Interviewer: The target is an archaeal ArnR1-like winged helix-turn-helix domain-containing protein: MKRRPNVLIMMELLELVIREPRGPTRLAQAANLNYQRCDEFIRMLSERGLIARDVREGHETYAATPKGVSLFMRWAEIFEELHLS

The starting design is a 93-residue minibinder: DDINDNYYFFYFLFAFFDILLEALKKKRKKKKKKKKEEEEEEDYEDDEDDEEIIEAAVRTAIELARKYDYDAADDFRYMYDLLLDKLRRRRAA

Predicted structure:
Amino acid sequence: MKRRPNVLIMMELLELVIREPRGPTRLAQAANLNYQRCDEFIRMLSERGLIARDVREGHETYAATPKGVSLFMRWAEIFEELHLS
Amino acid sequence: DDINDNYYFFYFLFAFFDILLEALKKKRKKKKKKKKEEEEEEDYEDDEDDEEIIEAAVRTAIELARKYDYDAADDFRYMYDLLLDKLRRRRAA
Repeated sequence: MKRRPNVLIMMELLELVIREPRGPTRLAQAANLNYQRCDEFIRMLSERGLIARDVREGHETYAATPKGVSLFMRWAEIFEELHLS
Repeated sequence: DDINDNYYFFYFLFAFFDILLEALKKKRKKKKKKKKEEEEEEDYEDDEDDEEIIEAAVRTAIELARKYDYDAADDFRYMYDLLLDKLRRRRAA
């Protein structure tokens, strides 16, 4: 496995913001993505209502919505049913 | 370009996860009934059936996406390869 497909990256991003809200810089670093690439995924997830943006004192963070949690839980449950966690 | 396909990608991703989960849970319910009647080890048979379930779900998702001119085949084939590799490694352990 040489490259992460888009679905794997998006599930990793969802997991990260489920654990705690994160700004775009910390999210890109945690997911091992350049900032432009990470911004593209953030927009994709935000447009579908899977994460929500919050801006306080000029600091931007993202957190998972209930819909985003629901998608990630389906992903995690598949691994549980297959005994792969 | 990925953004423009965003709606269909997540629509088919939710569908794929639901199809796969339903099939896996249905198989597990059937196995629980069998265990109630018999004493058996379950690991080897689960892996073989699980591979067939994953293949069918991936095929269905790719075929459904193609009807809407949405090419998600690379992502779903990666998912298939990832899951299969993990199942086969678990089986060998």

How does it sit?

Designer: Every structure and binding verdict here comes from computation, not experiment. The binder's first helix lays Phe10, Phe14, Phe17 and Leu21 along a largely hydrophobic target surface including Leu50, Leu71 and Ile78. At one end, binder Asn6 hydrogen-bonds to target Glu47 and the Met44 backbone. Further along, binder Asp18, Lys25 and Arg28 form salt bridges with target Arg74, Glu77 and Glu81. The second and third helices meet the target around its Leu82.

Interviewer: Will F9Y/L13F let the binder engage the target more strongly?

Designer: No, less strongly, the prediction says. In the first helix, Tyr9 adds hydrogen bonds to the backbone of target Asn6 and Val7, but Phe13 loses target Leu71. Neighbouring binder phenylalanines also lose contacts with Leu71 and Arg74, suggesting that the added bulk unsettles the helix.

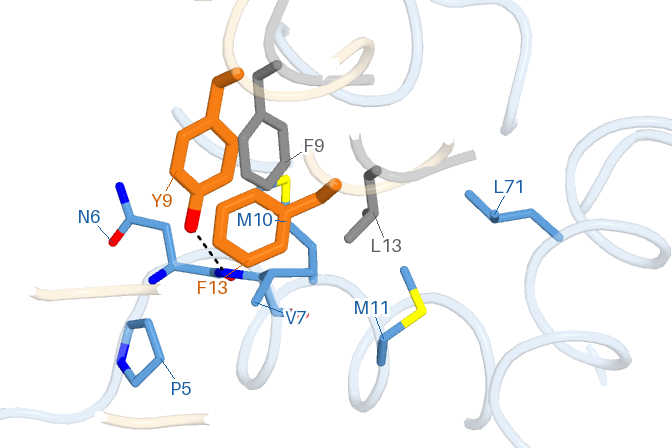
F9Y/L13F near target Asn6, Val7, Met10 and Leu71, with old side chains gray, new ones orange and target residues blue. Throughout, dashed lines are the polar contacts of just the one model drawn; the text follows the consensus of the predictions, so the two can differ.

Interviewer: Does the I3N/Y7R/D46E/D75N variant bind more tightly than the running best?

Designer: Yes, it is predicted to, and it becomes the running best. Arg7 rests against target Arg48 as the tyrosine did, Asn3 grazes target Glu47, and Glu46 and Asn75 have no lasting contact. In the third helix, binder Leu82 gains target Trp75 and binder Leu87 gains target Leu84. That packing may help, but no single mutation can be credited.

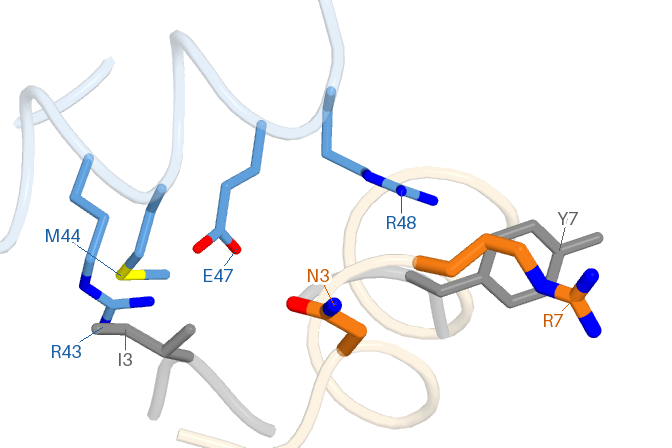
Y7R and I3N near target Met44, Glu47 and Arg48.

Interviewer: Would F9L/E42S outcompete the running best?

Designer: No, it would be expected to lose heavily. Leu9 keeps target Met10 and adds Val7, while loop position 42 stays off the interface. However, binder Asn6 loses its hydrogen bonds to target Met44 and Glu47, a plausible source of the damage.

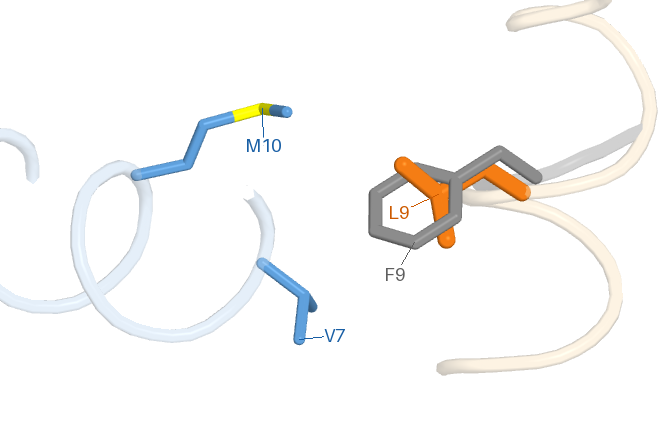
F9L beside target Val7 and Met10.

Interviewer: Evaluate R7F/L13V/L21A/R90Y: better binder, worse binder, or equivalent?

Designer: Far worse in the model, with no reliable placement on the target. Val13 and Ala21 shorten leucines that covered target Leu71 and Ile78, and Tyr90 replaces an arginine bonded to the target's Leu82 backbone. Any of these could matter.

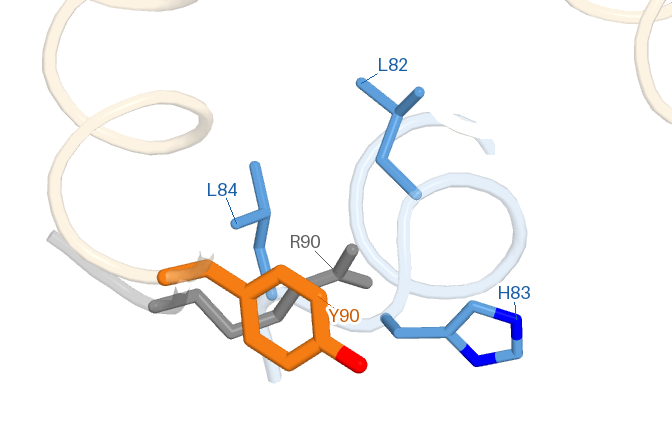
R90Y, overlaid on the earlier design's pose, near target Leu82, His83 and Leu84.

Interviewer: Is N3D/K36A harmful or helpful to the complex?

Designer: Neither; it is computed to be roughly neutral, and we don't keep it. Asp3 gains a salt bridge with target Arg48 but sits near the like-charged Glu47, so the effects may cancel. Position 36 stays clear of the target.

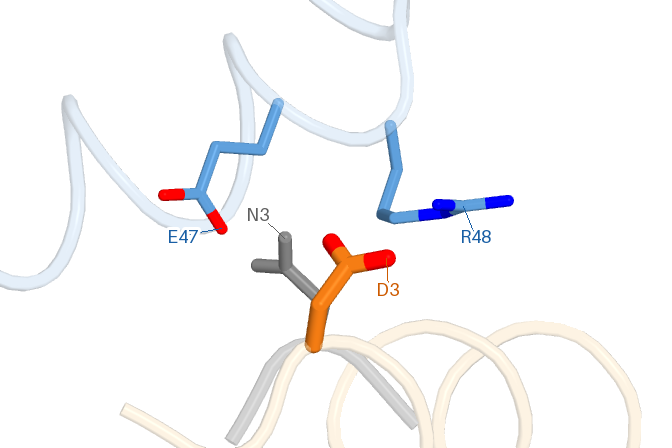
N3D beside target Glu47 and Arg48.

Interviewer: Where does D1W/F10Y/K86L/R90L stand relative to the running best?

Designer: Far behind, by prediction, and its pose is uncertain. Binder Phe10 sat among target Met10, Leu45, Leu50 and Leu71, where a hydroxyl may be costly to bury. The third helix also gives up Lys86 and Arg90, both near target Leu84, so the blame can't be assigned.

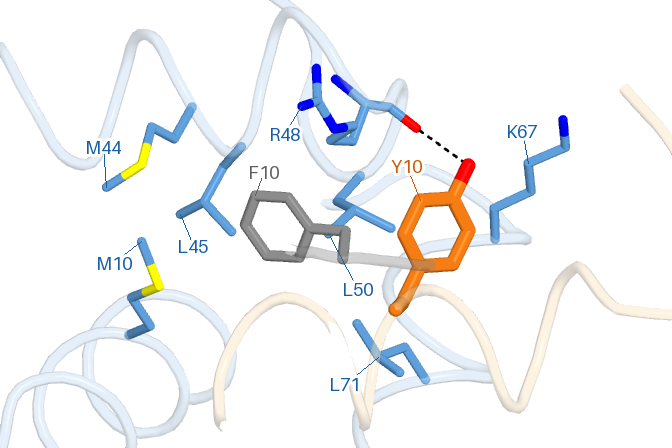
F10Y among target Met10, Leu45, Leu50 and Leu71.

Interviewer: Will L21N/L87M strengthen the binder's hold?

Designer: No, the modelled hold is much weaker, with no dependable pose. Binder Leu21 lay against target Arg74, Glu77 and Ile78, and a short polar asparagine probably covers that patch poorly. Met87 may also alter packing against target Leu82 and Leu84.

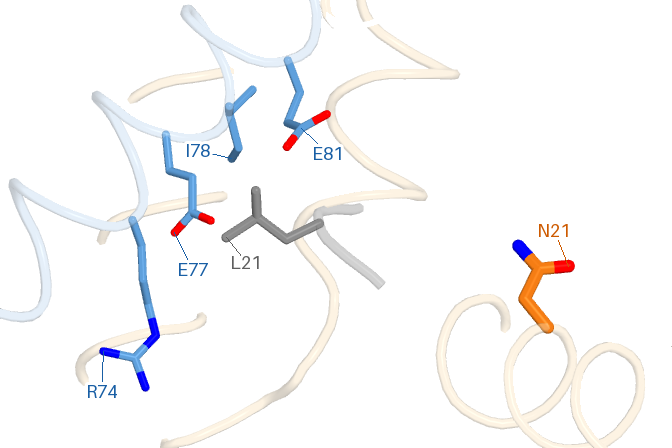
L21N, overlaid on the earlier design's pose, near target Arg74, Glu77 and Ile78.

Interviewer: Does N6S/F10M/F17Y/L24T bind more tightly than the running best?

Designer: No; predicted binding is far weaker, and no trustworthy pose emerges. The first helix changes at its hydrogen-bonding Asn6, at rings lying on target Leu71, and at Leu24, which met target Leu82. Their separate costs are unknown.

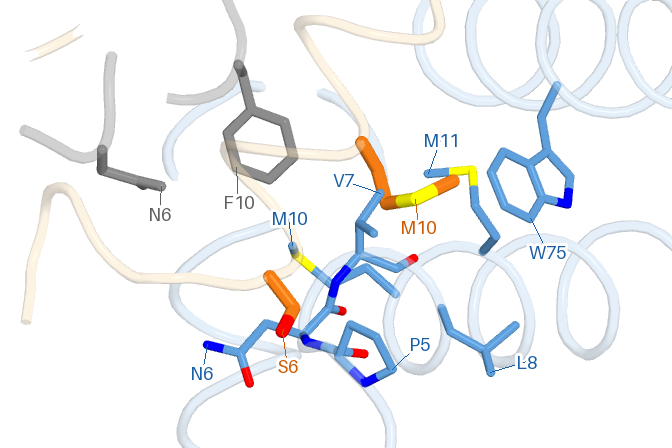
F10M and N6S, overlaid on the earlier design's pose, with target Val7, Met10 and Trp75.

Interviewer: Would I54V/M79I outcompete the running best?

Designer: Yes, the prediction suggests it would, so both mutations carry forward. Val54, in the second helix, still touches target Leu82. Ile79, in the third, keeps target Val7 but loses Trp75. Both remain hydrophobic, though the contacts don't explain the gain.

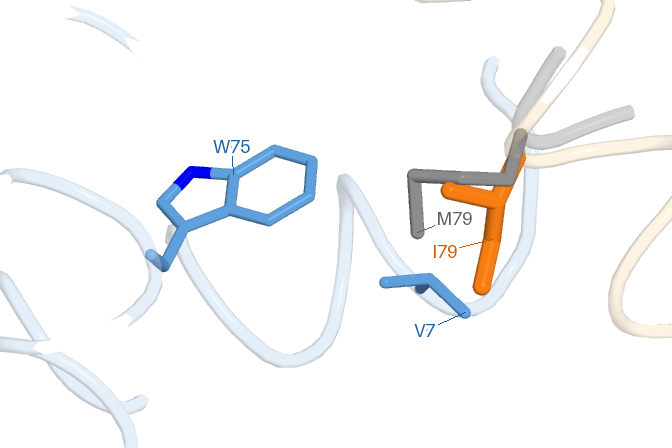
M79I near target Val7 and Trp75.

Interviewer: Is F14I/L21Y/R28F/R90L a better, worse or equivalent binder?

Designer: A much worse one, as computed, without a credible pose. Binder Phe14 spanned target Leu50, Lys67, Leu71 and Arg74, a reach isoleucine probably lacks. Tyr21 adds bulk, while Phe28 and Leu90 cannot reproduce the arginines' bonds to target Glu81 and Leu82.

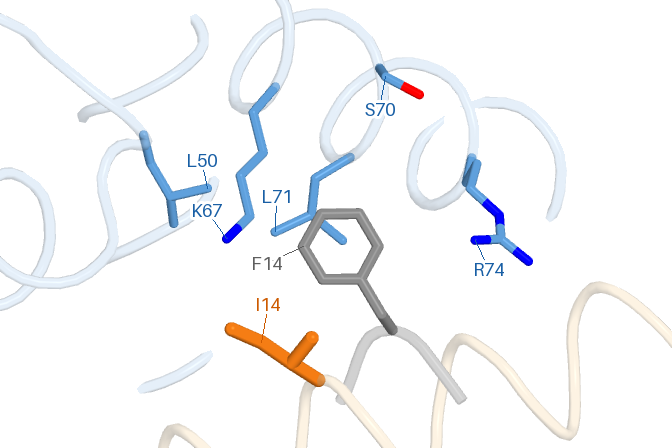
F14I among target Leu50, Lys67, Leu71 and Arg74.

Interviewer: Does N6I/K25R help or harm the complex?

Designer: It is predicted to be very harmful. Arg25 preserves the salt bridge to target Glu77, though it no longer lies against Glu81. Ile6 still touches target Met44 and Arg48, but its side chain cannot hydrogen-bond, which seems the likelier problem.

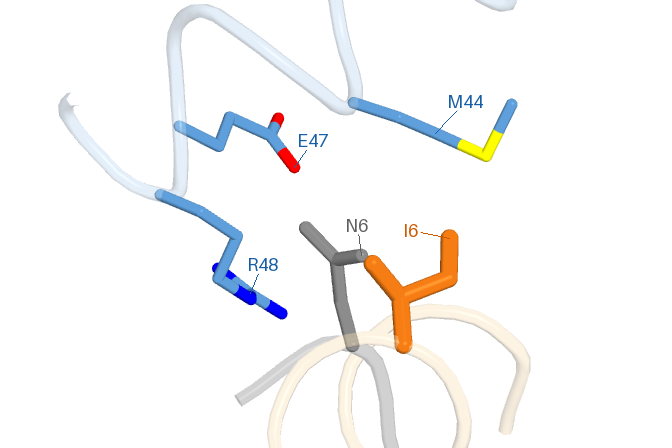
N6I beside target Met44, Glu47 and Arg48.

Interviewer: Where does N6V/R7K/F9Y/F14V stand against the running best?

Designer: Far behind in the modelling. Lys7 keeps target Arg48 and Tyr9 bonds to the target's Val7 backbone, but Val6 forfeits the asparagine's hydrogen bonds. Val14 only brushes target Leu71 and Arg74, and binder Leu13 and Asp18 lose packing there too, as though the helix has loosened.

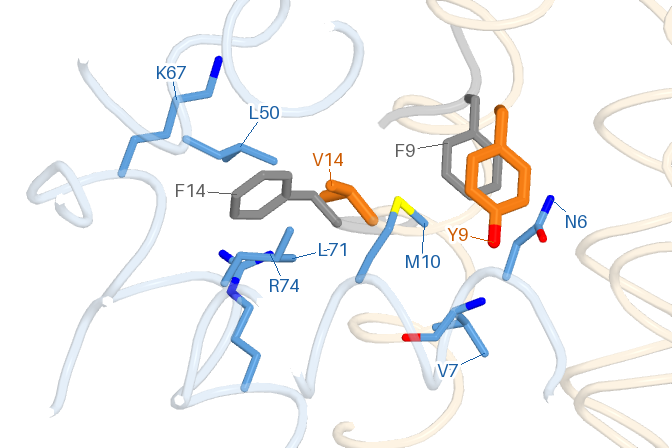
F14V and F9Y with target Val7, Met10, Leu71 and Arg74.

Interviewer: Will N6I/R89A make the binder engage more strongly?

Designer: No, it is expected to engage less strongly. Position 89 has no lasting target contact before or after, while Ile6 keeps only target Met44. That strengthens the inference that the asparagine's hydrogen bonds matter.

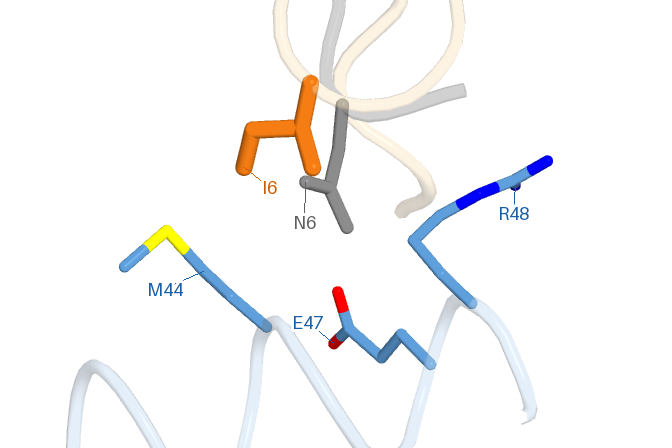
N6I near target Met44, Glu47 and Arg48.

Interviewer: Does F10D/F17V bind more tightly than the running best?

Designer: No; computed binding is far weaker, and the placement is unreliable. Asp10 would bring a charge into the hydrophobic hollow around target Leu45 and Leu50. Val17 replaces a ring that stretched from target Leu71 to Trp75 and Ile78. Either could be costly.

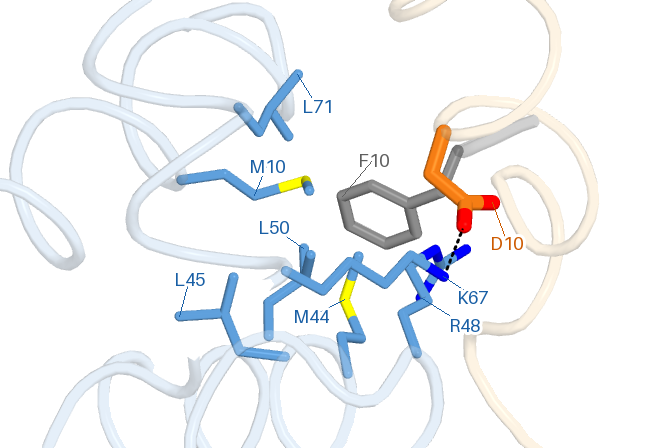
F10D among target Met10, Leu45, Leu50 and Leu71.

Interviewer: Would F9I/L20R/R28Y/E46P outcompete the running best?

Designer: No, it is predicted to lose badly, with no convincing pose. Arg20 puts a charge where leucine met target Ile78, and Tyr28 gives up the salt bridge to target Glu81. With the ring by target Met10 gone and a loop proline added, the cause stays unresolved.

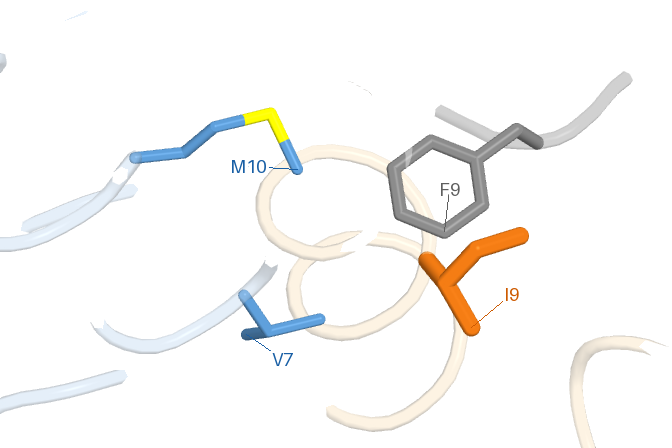
F9I, overlaid on the earlier design's pose, near target Val7 and Met10.

Interviewer: Evaluate F9D/L82F: better, worse or equivalent?

Designer: Far worse, according to the prediction. Binder Phe82 keeps target Trp75 and adds Leu8 and Phe79, but Asp9 leaves target Met10. Binder Asn6 trades its bond to the target's Met44 backbone for one to Arg48. That end of the helix apparently shifts, which may outweigh the extra packing.

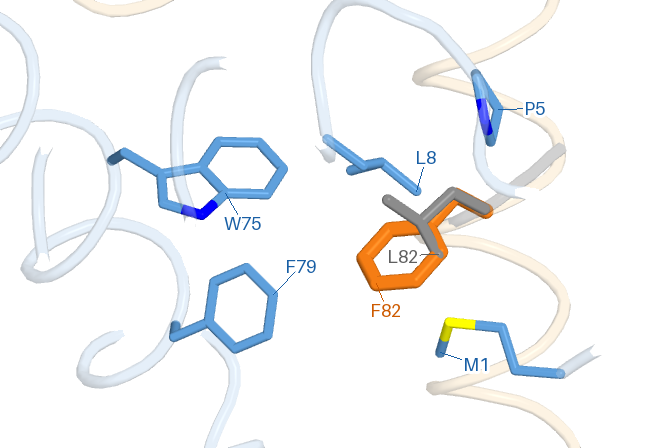
L82F among target Leu8, Trp75 and Phe79.

Interviewer: Is D50Q/Y78D harmful or helpful?

Designer: Helpful, as modelled, and it becomes the running best. Gln50, in the second helix, keeps target Leu82 and hydrogen-bonds to the Glu81 backbone, while binder Arg28 loses its own bond to that backbone. A neutral amide may suit this acidic neighbourhood better than aspartate. Asp78 skims target Pro5 as the tyrosine did, and binder Leu82 now reaches that proline, so either mutation could contribute.

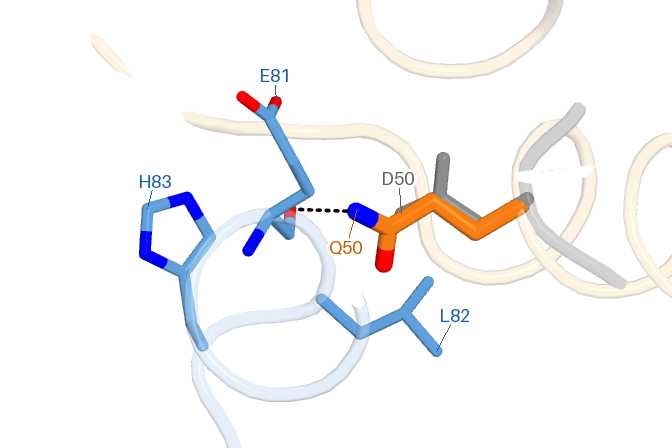
D50Q beside target Glu81, Leu82 and His83.

Interviewer: Which design comes out best overall?

Designer: The one carrying I3N/Y7R/D46E/I54V/D75N/M79I and D50Q/Y78D. It is predicted to bind far better than the start, with a confidently modelled interface: DDNNDNRYFFYFLFAFFDILLEALKKKRKKKKKKKKEEEEEEDYEEDEDQEEIVEAAVRTAIELARKYDYDAADNFRDIYDLLLDKLRRRRAA

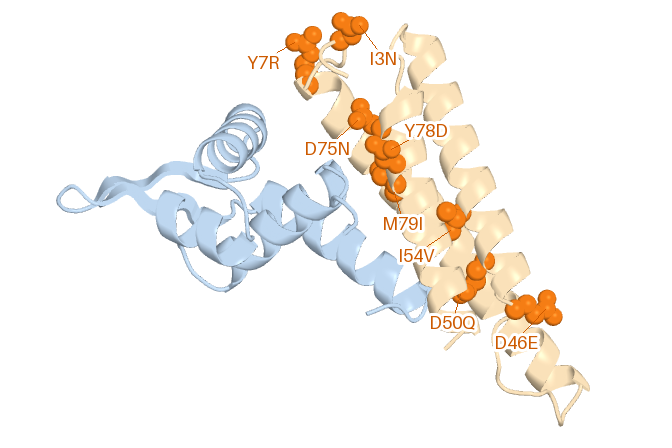
The final complex, with the target pale blue, the binder pale orange and side chains that differ from the start as orange spheres.

Interviewer: What does this target want from a binder?

Designer: The predictions favor a hydrophobic stripe on the binder's first helix: phenylalanines at 9, 10, 14 and 17 and leucines at 13, 20, 21 and 24, covering the target from Met10 through Leu71 to Leu82. They favor Asn6 bonding to target Met44 and Glu47, and Asp18, Lys25 and Arg28 opposite target Arg74, Glu77 and Glu81. The best design supports these with hydrophobic side chains at binder positions 54, 79, 82, 83 and 87, and with Gln50 and Arg90 bonding to target backbone.

They argue against a hydrophobic residue at binder position 6, and against shrinking, enlarging or adding polarity to the stripe, although those mutations all came in combinations. A new contact is no guarantee of better predicted binding when established ones slip.